Mutations in a nanobody directed at a pyrin domain

A glutamate on a helix, near a patch of valines, marked the binding site on this pyrin domain-containing protein from Neobatrachia. All structures and binding effects described here came from calculation, not experiment.

Target sequence: MGLTVRDALVYALENLEKMGFKKFRNKLPEIEVKPNYRRIPRGKLEDKDWGDVADLIREYYKDVYGVEVTLEVLDKINEKKVAEDLQKQLQNGNRMP

Starting nanobody sequence: QVQLVESGGGLVQAGGSLRLSCAASGSISRIDYAGWYRQAPGKQRELVATIDSDGTTSYADSVKGRFTISRDNAKNTVYLQMNSLKPEDTAVYYCRHSIKYDDRVFLYWGQGTQVTVSS

The two are predicted to dock like this:
Amino acid sequence: MGLTVRDALVYALENLEKMGFKKFRNKLPEIEVKPNYRRIPRGKLEDKDWGDVADLIREYYKDVYGVEVTLEVLDKINEKKVAEDLQKQLQNGNRMP
Amino acid sequence: QVQLVESGGGLVQAGGSLRLSCAASGSISRIDYAGWYRQAPGKQRELVATIDSDGTTSYADSVKGRFTISRDNAKNTVYLQMNSLKPEDTAVYYCRHSIKYDDRVFLYWGQGTQVTVSS
């Protein structure tokens, strides 16, 4: 079976290099989100580690949408390999064509 | 395991309409979040539309007002109604479902359906 959502998010974030994680935290409050959700305030992300950021994503966006937000931010900061690895962790034998 | 089957693609003249369907099959049939993506040859895949479990939708700017995503939970099927089609809408369209199972999320992709819009 795959990782829990929290563990999968932490795994993805900790696989970012130092500068990649900084870019992630800076981009996350800037993305457009669906109307029934709020952006995470930039101040809440200050000095947060991978686990804290994963927890904030799950708090603001829940598990399903939180994964989608994470993938979008990774794509926008050009961390496509990390995004692909996260998708593979969460796939159940089905791969993107 | 769960498979997603897209249908409804084809060739259509500009200004026409198509309705894409994405049906989930297998032992897991609940849809928590779904989206349609498209990829034209030589281009990056782009998100077209999303719908979550409470019915909240979002759309790429390029399709707002022309495309409508909807769902039928009884059939575990997600639809993309595409109106006022333009040649630039030509692409392979893929659906993706996210299914939550306890504290885990599983991502599934369809194999794609070709949409070709002629001028």

Numbering is sequential along each chain, rather than by an antibody convention. The glutamate, target E68, initially formed a salt bridge with binder R96 and a hydrogen bond with binder S98. Each step mutated the incumbent, the best binder so far, and was compared with it.

Step 1. D32N/T56I was predicted to diminish binding sharply. Binder D32 in CDR1 had rested on target V64, and T56 in CDR2 on the target's K34 and N36. The variant lost a charge and a hydroxyl, but had no reliable bound structure to show which mattered.

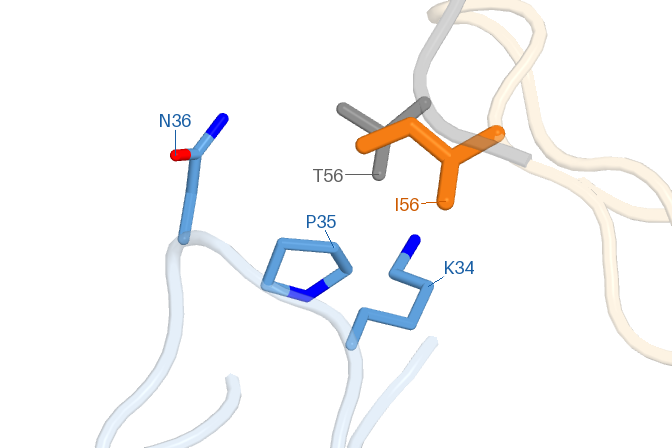
T56I beside target K34, P35 and N36, with the old side chain gray, the new one orange and target residues blue. Only one of the repeated predictions is pictured each time, with dashes for its possible hydrogen bonds; a bond that most other predictions lack is treated as absent in the text.

Step 2. S58T/S98L scored level with the incumbent and was not kept. In CDR3, leucine replaced the serine's hydrogen bond to target E68 with packing against E68 and V64, possibly an even trade. In CDR2, S58 had grazed target K34, while T58 made no lasting contact.

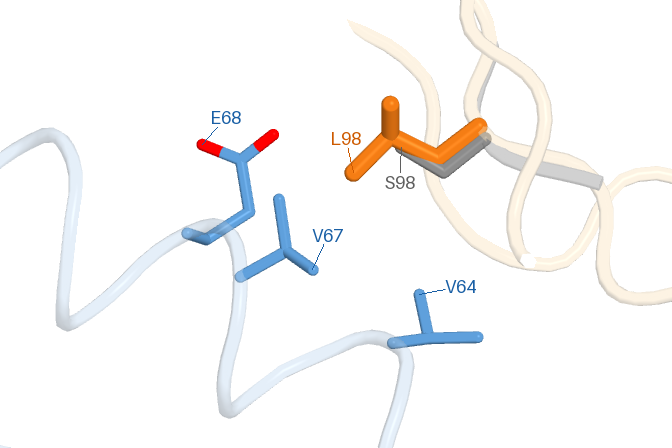
S98L with target V64, V67 and E68.

Step 3. D54Y/R104P/L107I fell far below the incumbent, with no dependable placement on the target. Binder D54 had only brushed target N36, but R104 had hydrogen-bonded to the target's G2 backbone and L107 had packed against its Q87 and L90. Proline and β-branched isoleucine both restrict the backbone and may have distorted CDR3.

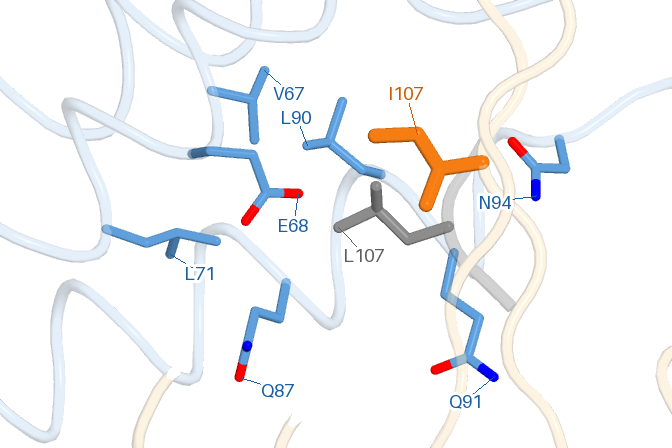
L107I with target L71, Q87, L90 and Q91.

Step 4. Y33S/D52W/L107G was predicted to diminish binding greatly, and its position on the target was uncertain. It removed the ring that covered target V64, Y65 and E68, the aspartate paired with target K34, and the leucine against target L90. Any of these losses could have been responsible.

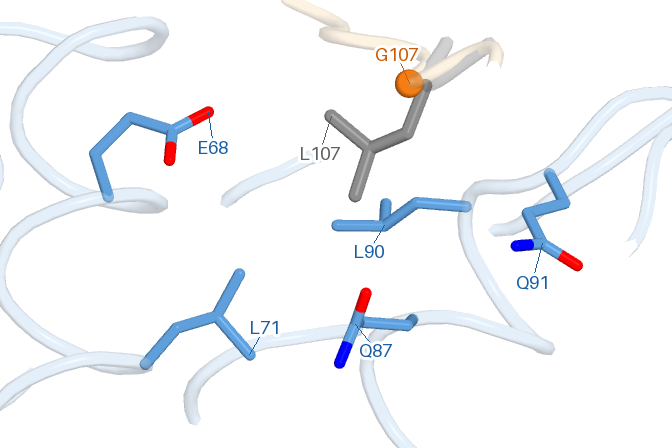
L107G, laid onto the earlier design's pose, with target L71, Q87, L90 and Q91.

Step 5. D52T/T57K also scored far below the incumbent, yielding no trustworthy complex. Binder T57 had scarcely reached target P35, whereas D52 had formed the salt bridge with target K34. Removing that acid and adding a lysine plausibly made CDR2 a poor partner for a positively charged residue.

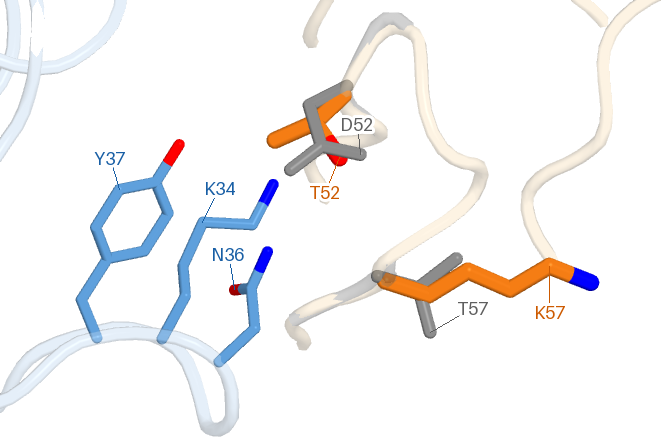
D52T/T57K, laid onto the earlier design's pose, with target K34, N36 and Y37.

Step 6. Y33L/D54G/G55D left predicted binding essentially unchanged, and the incumbent stayed. Leucine kept the tyrosine's packing on target V64 and E68 but lost Y65, suggesting that the ring was dispensable. Neither mutated CDR2 position held a steady contact.

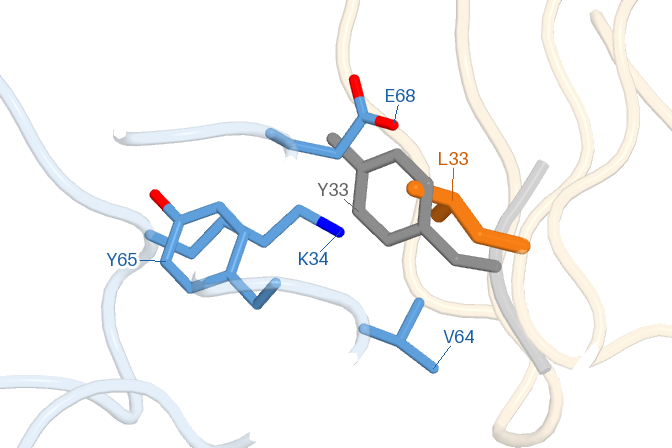
Y33L with target V64, Y65 and E68.

Step 7. Y33I/D103S scored below the incumbent. Isoleucine reached target V64 and Y65 but no longer E68. Binder D103 had packed on target T4 and made a backbone hydrogen bond with V5, while serine only skimmed them. Either loss may have outweighed the packing gained by binder R104 and V105.

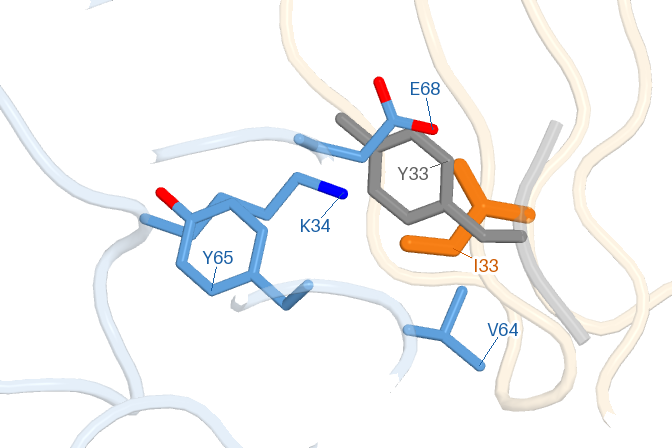
Y33I with target V64, Y65 and E68.

Step 8. A large drop in predicted binding followed Y33H/R104S, for which no clear binding geometry emerged. Histidine put a more polar ring at the position facing target V64, and serine shortened the residue that had engaged target G2 and T4. Their effects could not be separated.

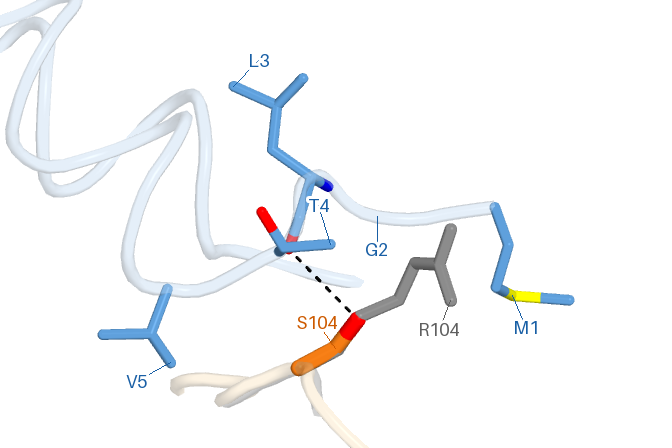
R104S with target G2, L3, T4 and V5.

Step 9. G55D/T56I/S98L was predicted to boost binding and became the incumbent. Binder I56 packed on target P35 and N36 in place of the threonine's K34 and N36, and L98 again lay against target V64 and E68. Binder D55 made no steady contact. Added nonpolar packing probably helped, though no mutation was isolated. The tolerance of I56 here cast suspicion on D32N in step 1.

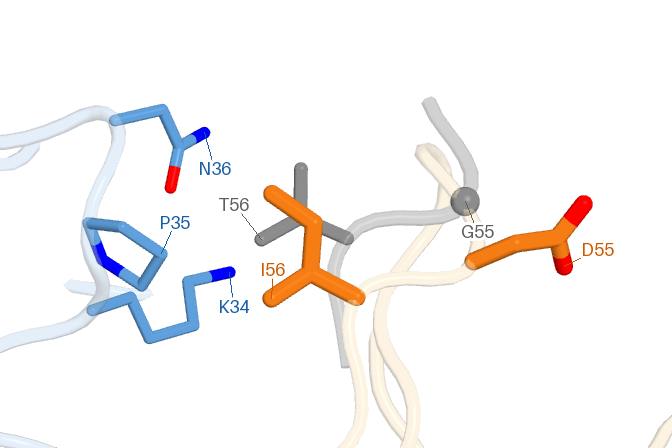
T56I and G55D with target K34, P35 and N36.

Step 10. I31D/Y33L scored above the new incumbent and replaced it. Binder D31 lightly touched target V64, where isoleucine had made no stable contact, and L33 retained only E68 of the tyrosine's partners. Binder L98 shifted from target V64 to V67, and L107 gained a backbone hydrogen bond to target N94. The neighboring leucines may have fitted the helix better together.

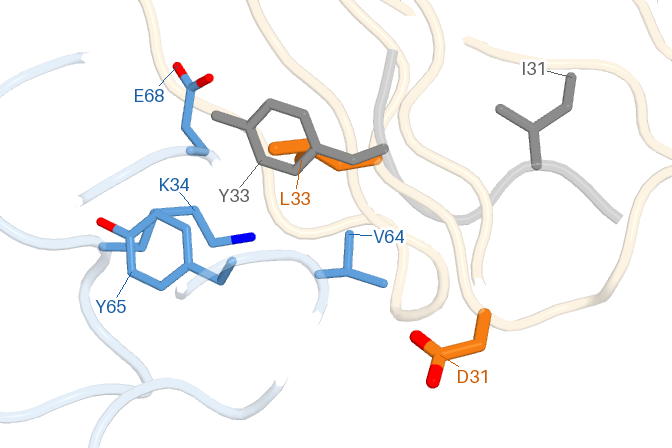
Y33L and I31D with target V64, Y65 and E68.

Step 11. D32L/L98H/D103M was predicted to diminish binding severely, and the complex could not be modelled reliably. Histidine replaced the leucine on target V67 and E68, methionine replaced the aspartate on target T4, and binder D32, by then marginal at target V64, lost its charge. The cause remained unresolved.

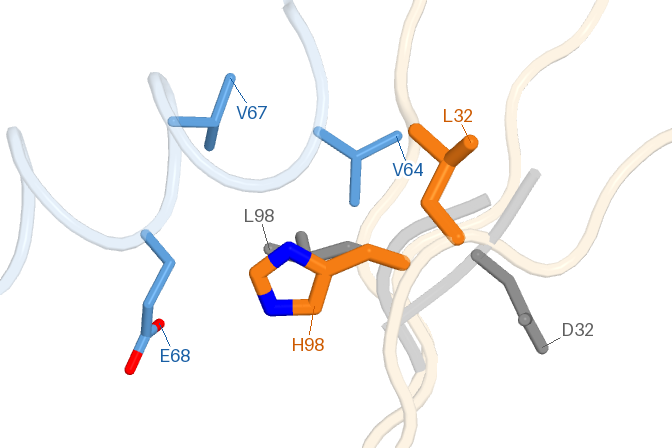
L98H and D32L, laid onto the earlier design's pose, with target V64, V67 and E68.

Step 12. D55G/I56T/L98S, which reversed step 9, scored far below the incumbent. Binder S98 regained its hydrogen bond to target E68, and T56 formed one to target K34 through the backbone. However, the packing of position 98 on target V67 disappeared, as did the binder D52 salt bridge and a hydrogen bond from framework Y37 to target E68. The new polar contacts apparently did not compensate.

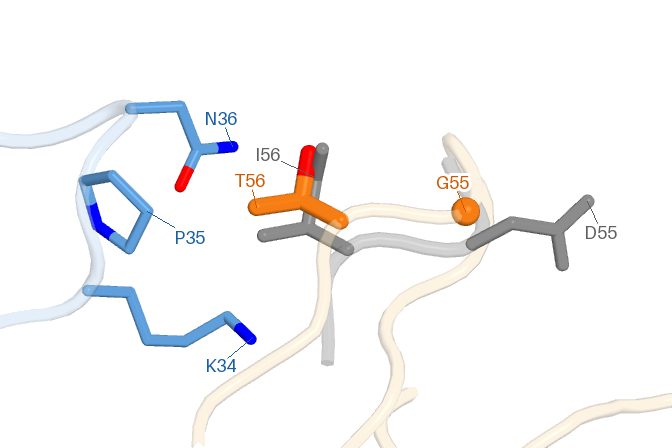
I56T and D55G with target K34, P35 and N36.

Step 13. L33N/L107I was predicted to diminish binding. Asparagine hydrogen-bonded to target E68 instead of packing on it. Isoleucine kept contact with target Q87, L90 and Q91, with its backbone bonding to L90 rather than N94. Losses elsewhere, including binder V105 against target V67 and framework W109 bonded to target Q87, suggested a looser fit.

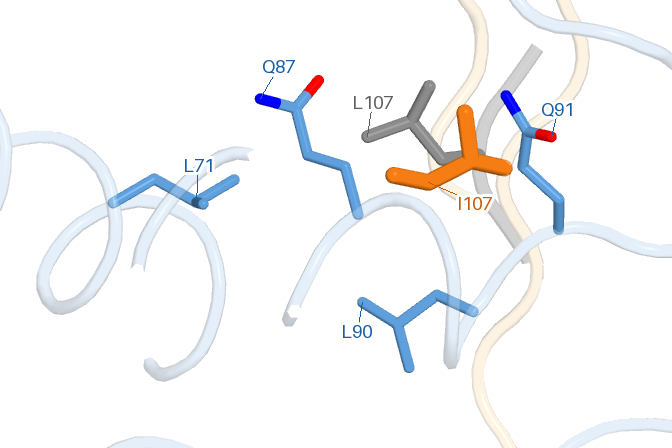
L107I with target L71, Q87, L90 and Q91.

Step 14. D52L/K100Y/V105W landed far below the incumbent, without a credible docked arrangement. It removed the salt-bridge partners of target K34 and D63. It also put tryptophan where binder V105 had nestled among target V5, D63, V64 and V67, a space probably too small for it.

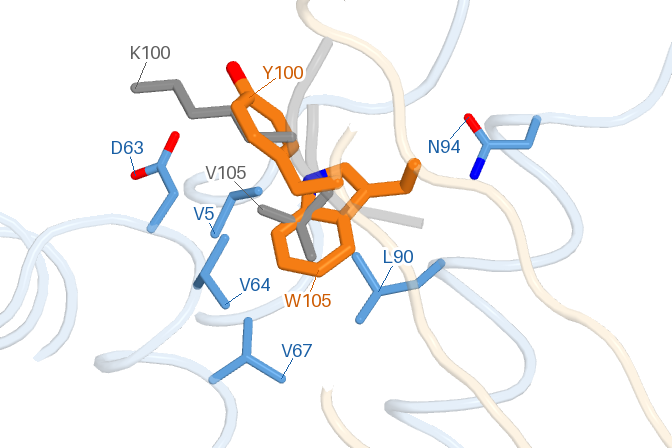
V105W and K100Y with target V5, D63, V64 and V67.

Step 15. For L33Y/L98A, predicted binding diminished greatly. Tyrosine recovered target V64 and Y65, but alanine gave up V67 and hardly reached E68, and binder Y37 lost its bond to E68. Because Y33 with L98 had scored only one step's gain below this incumbent, and that pairing had served in step 9, the shortened side chain at 98 was the likelier cause.

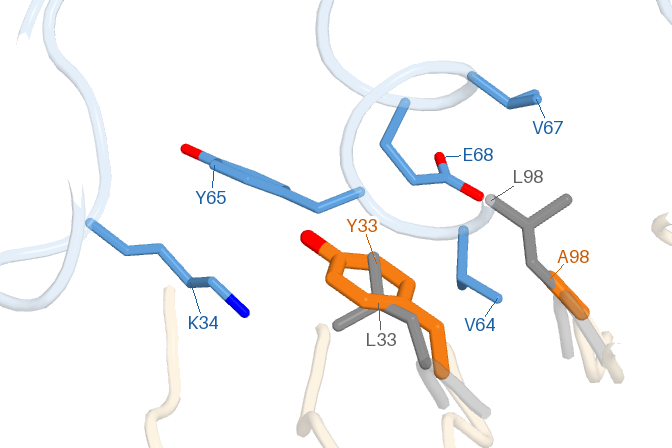
L33Y and L98A with target V64, Y65, V67 and E68.

Step 16. S58T/F106I scored above the incumbent and was kept. Binder T58 packed on target K34, where serine had lacked a steady contact. In CDR3, isoleucine gave up the phenylalanine's packing on target G93 and N94 and only grazed L90. Since T58 had made no such contact in step 2, its contribution may have depended on context, and the contacts did not explain any benefit from I106.

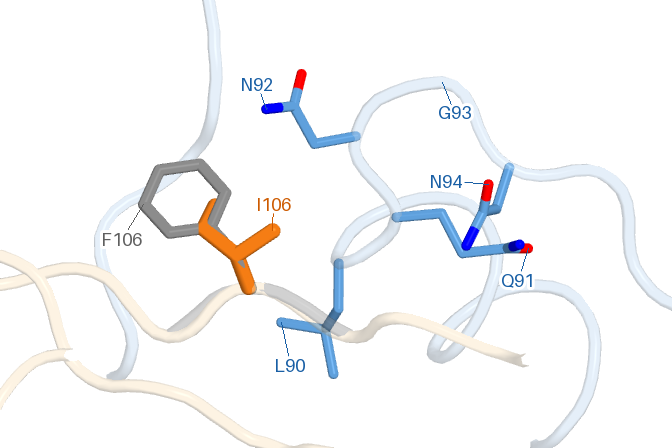
F106I with target L90, Q91, G93 and N94.

The best design overall came from step 16 and carried I31D/Y33L/G55D/T56I/S58T/S98L/F106I. It scored far above the start, with a well-defined predicted interface.

Final nanobody sequence: QVQLVESGGGLVQAGGSLRLSCAASGSISRDDLAGWYRQAPGKQRELVATIDSDDITTYADSVKGRFTISRDNAKNTVYLQMNSLKPEDTAVYYCRHLIKYDDRVILYWGQGTQVTVSS

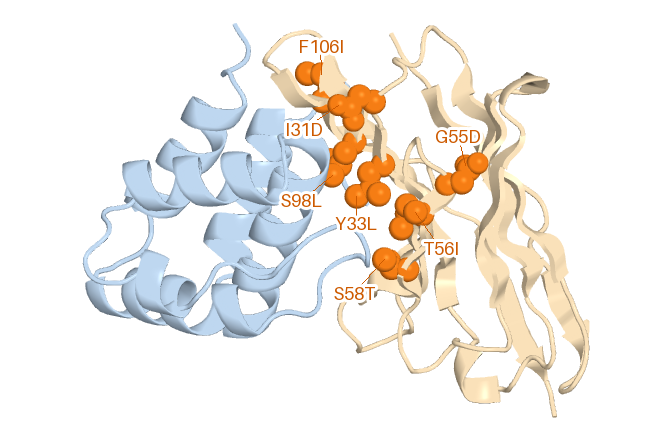
The final complex, with the target pale blue, the binder pale orange and side chains that differ from the start as orange spheres.

The predictions favored a binder that surrounded target E68 with polar partners, R96 and Y37, and with leucines at 33 and 98, the latter also reaching target V67. At the target's K34 loop, they favored an acid at binder position 52, flanked by I56 and T58. In CDR3, the best design retained K100 against target D63, D103 and R104 along the target's N-terminus, compact V105 among the valines and L107 against target L90.

The predictions argued against removing the salt bridges, shrinking L98, and introducing proline at 104 or tryptophan at 105. Variants that replaced binder D32, D103 or L107 also always scored lower, and extra hydrogen bonds did not rescue lost nonpolar packing. Because every step combined mutations, these preferences were inferences from combinations rather than isolated effects.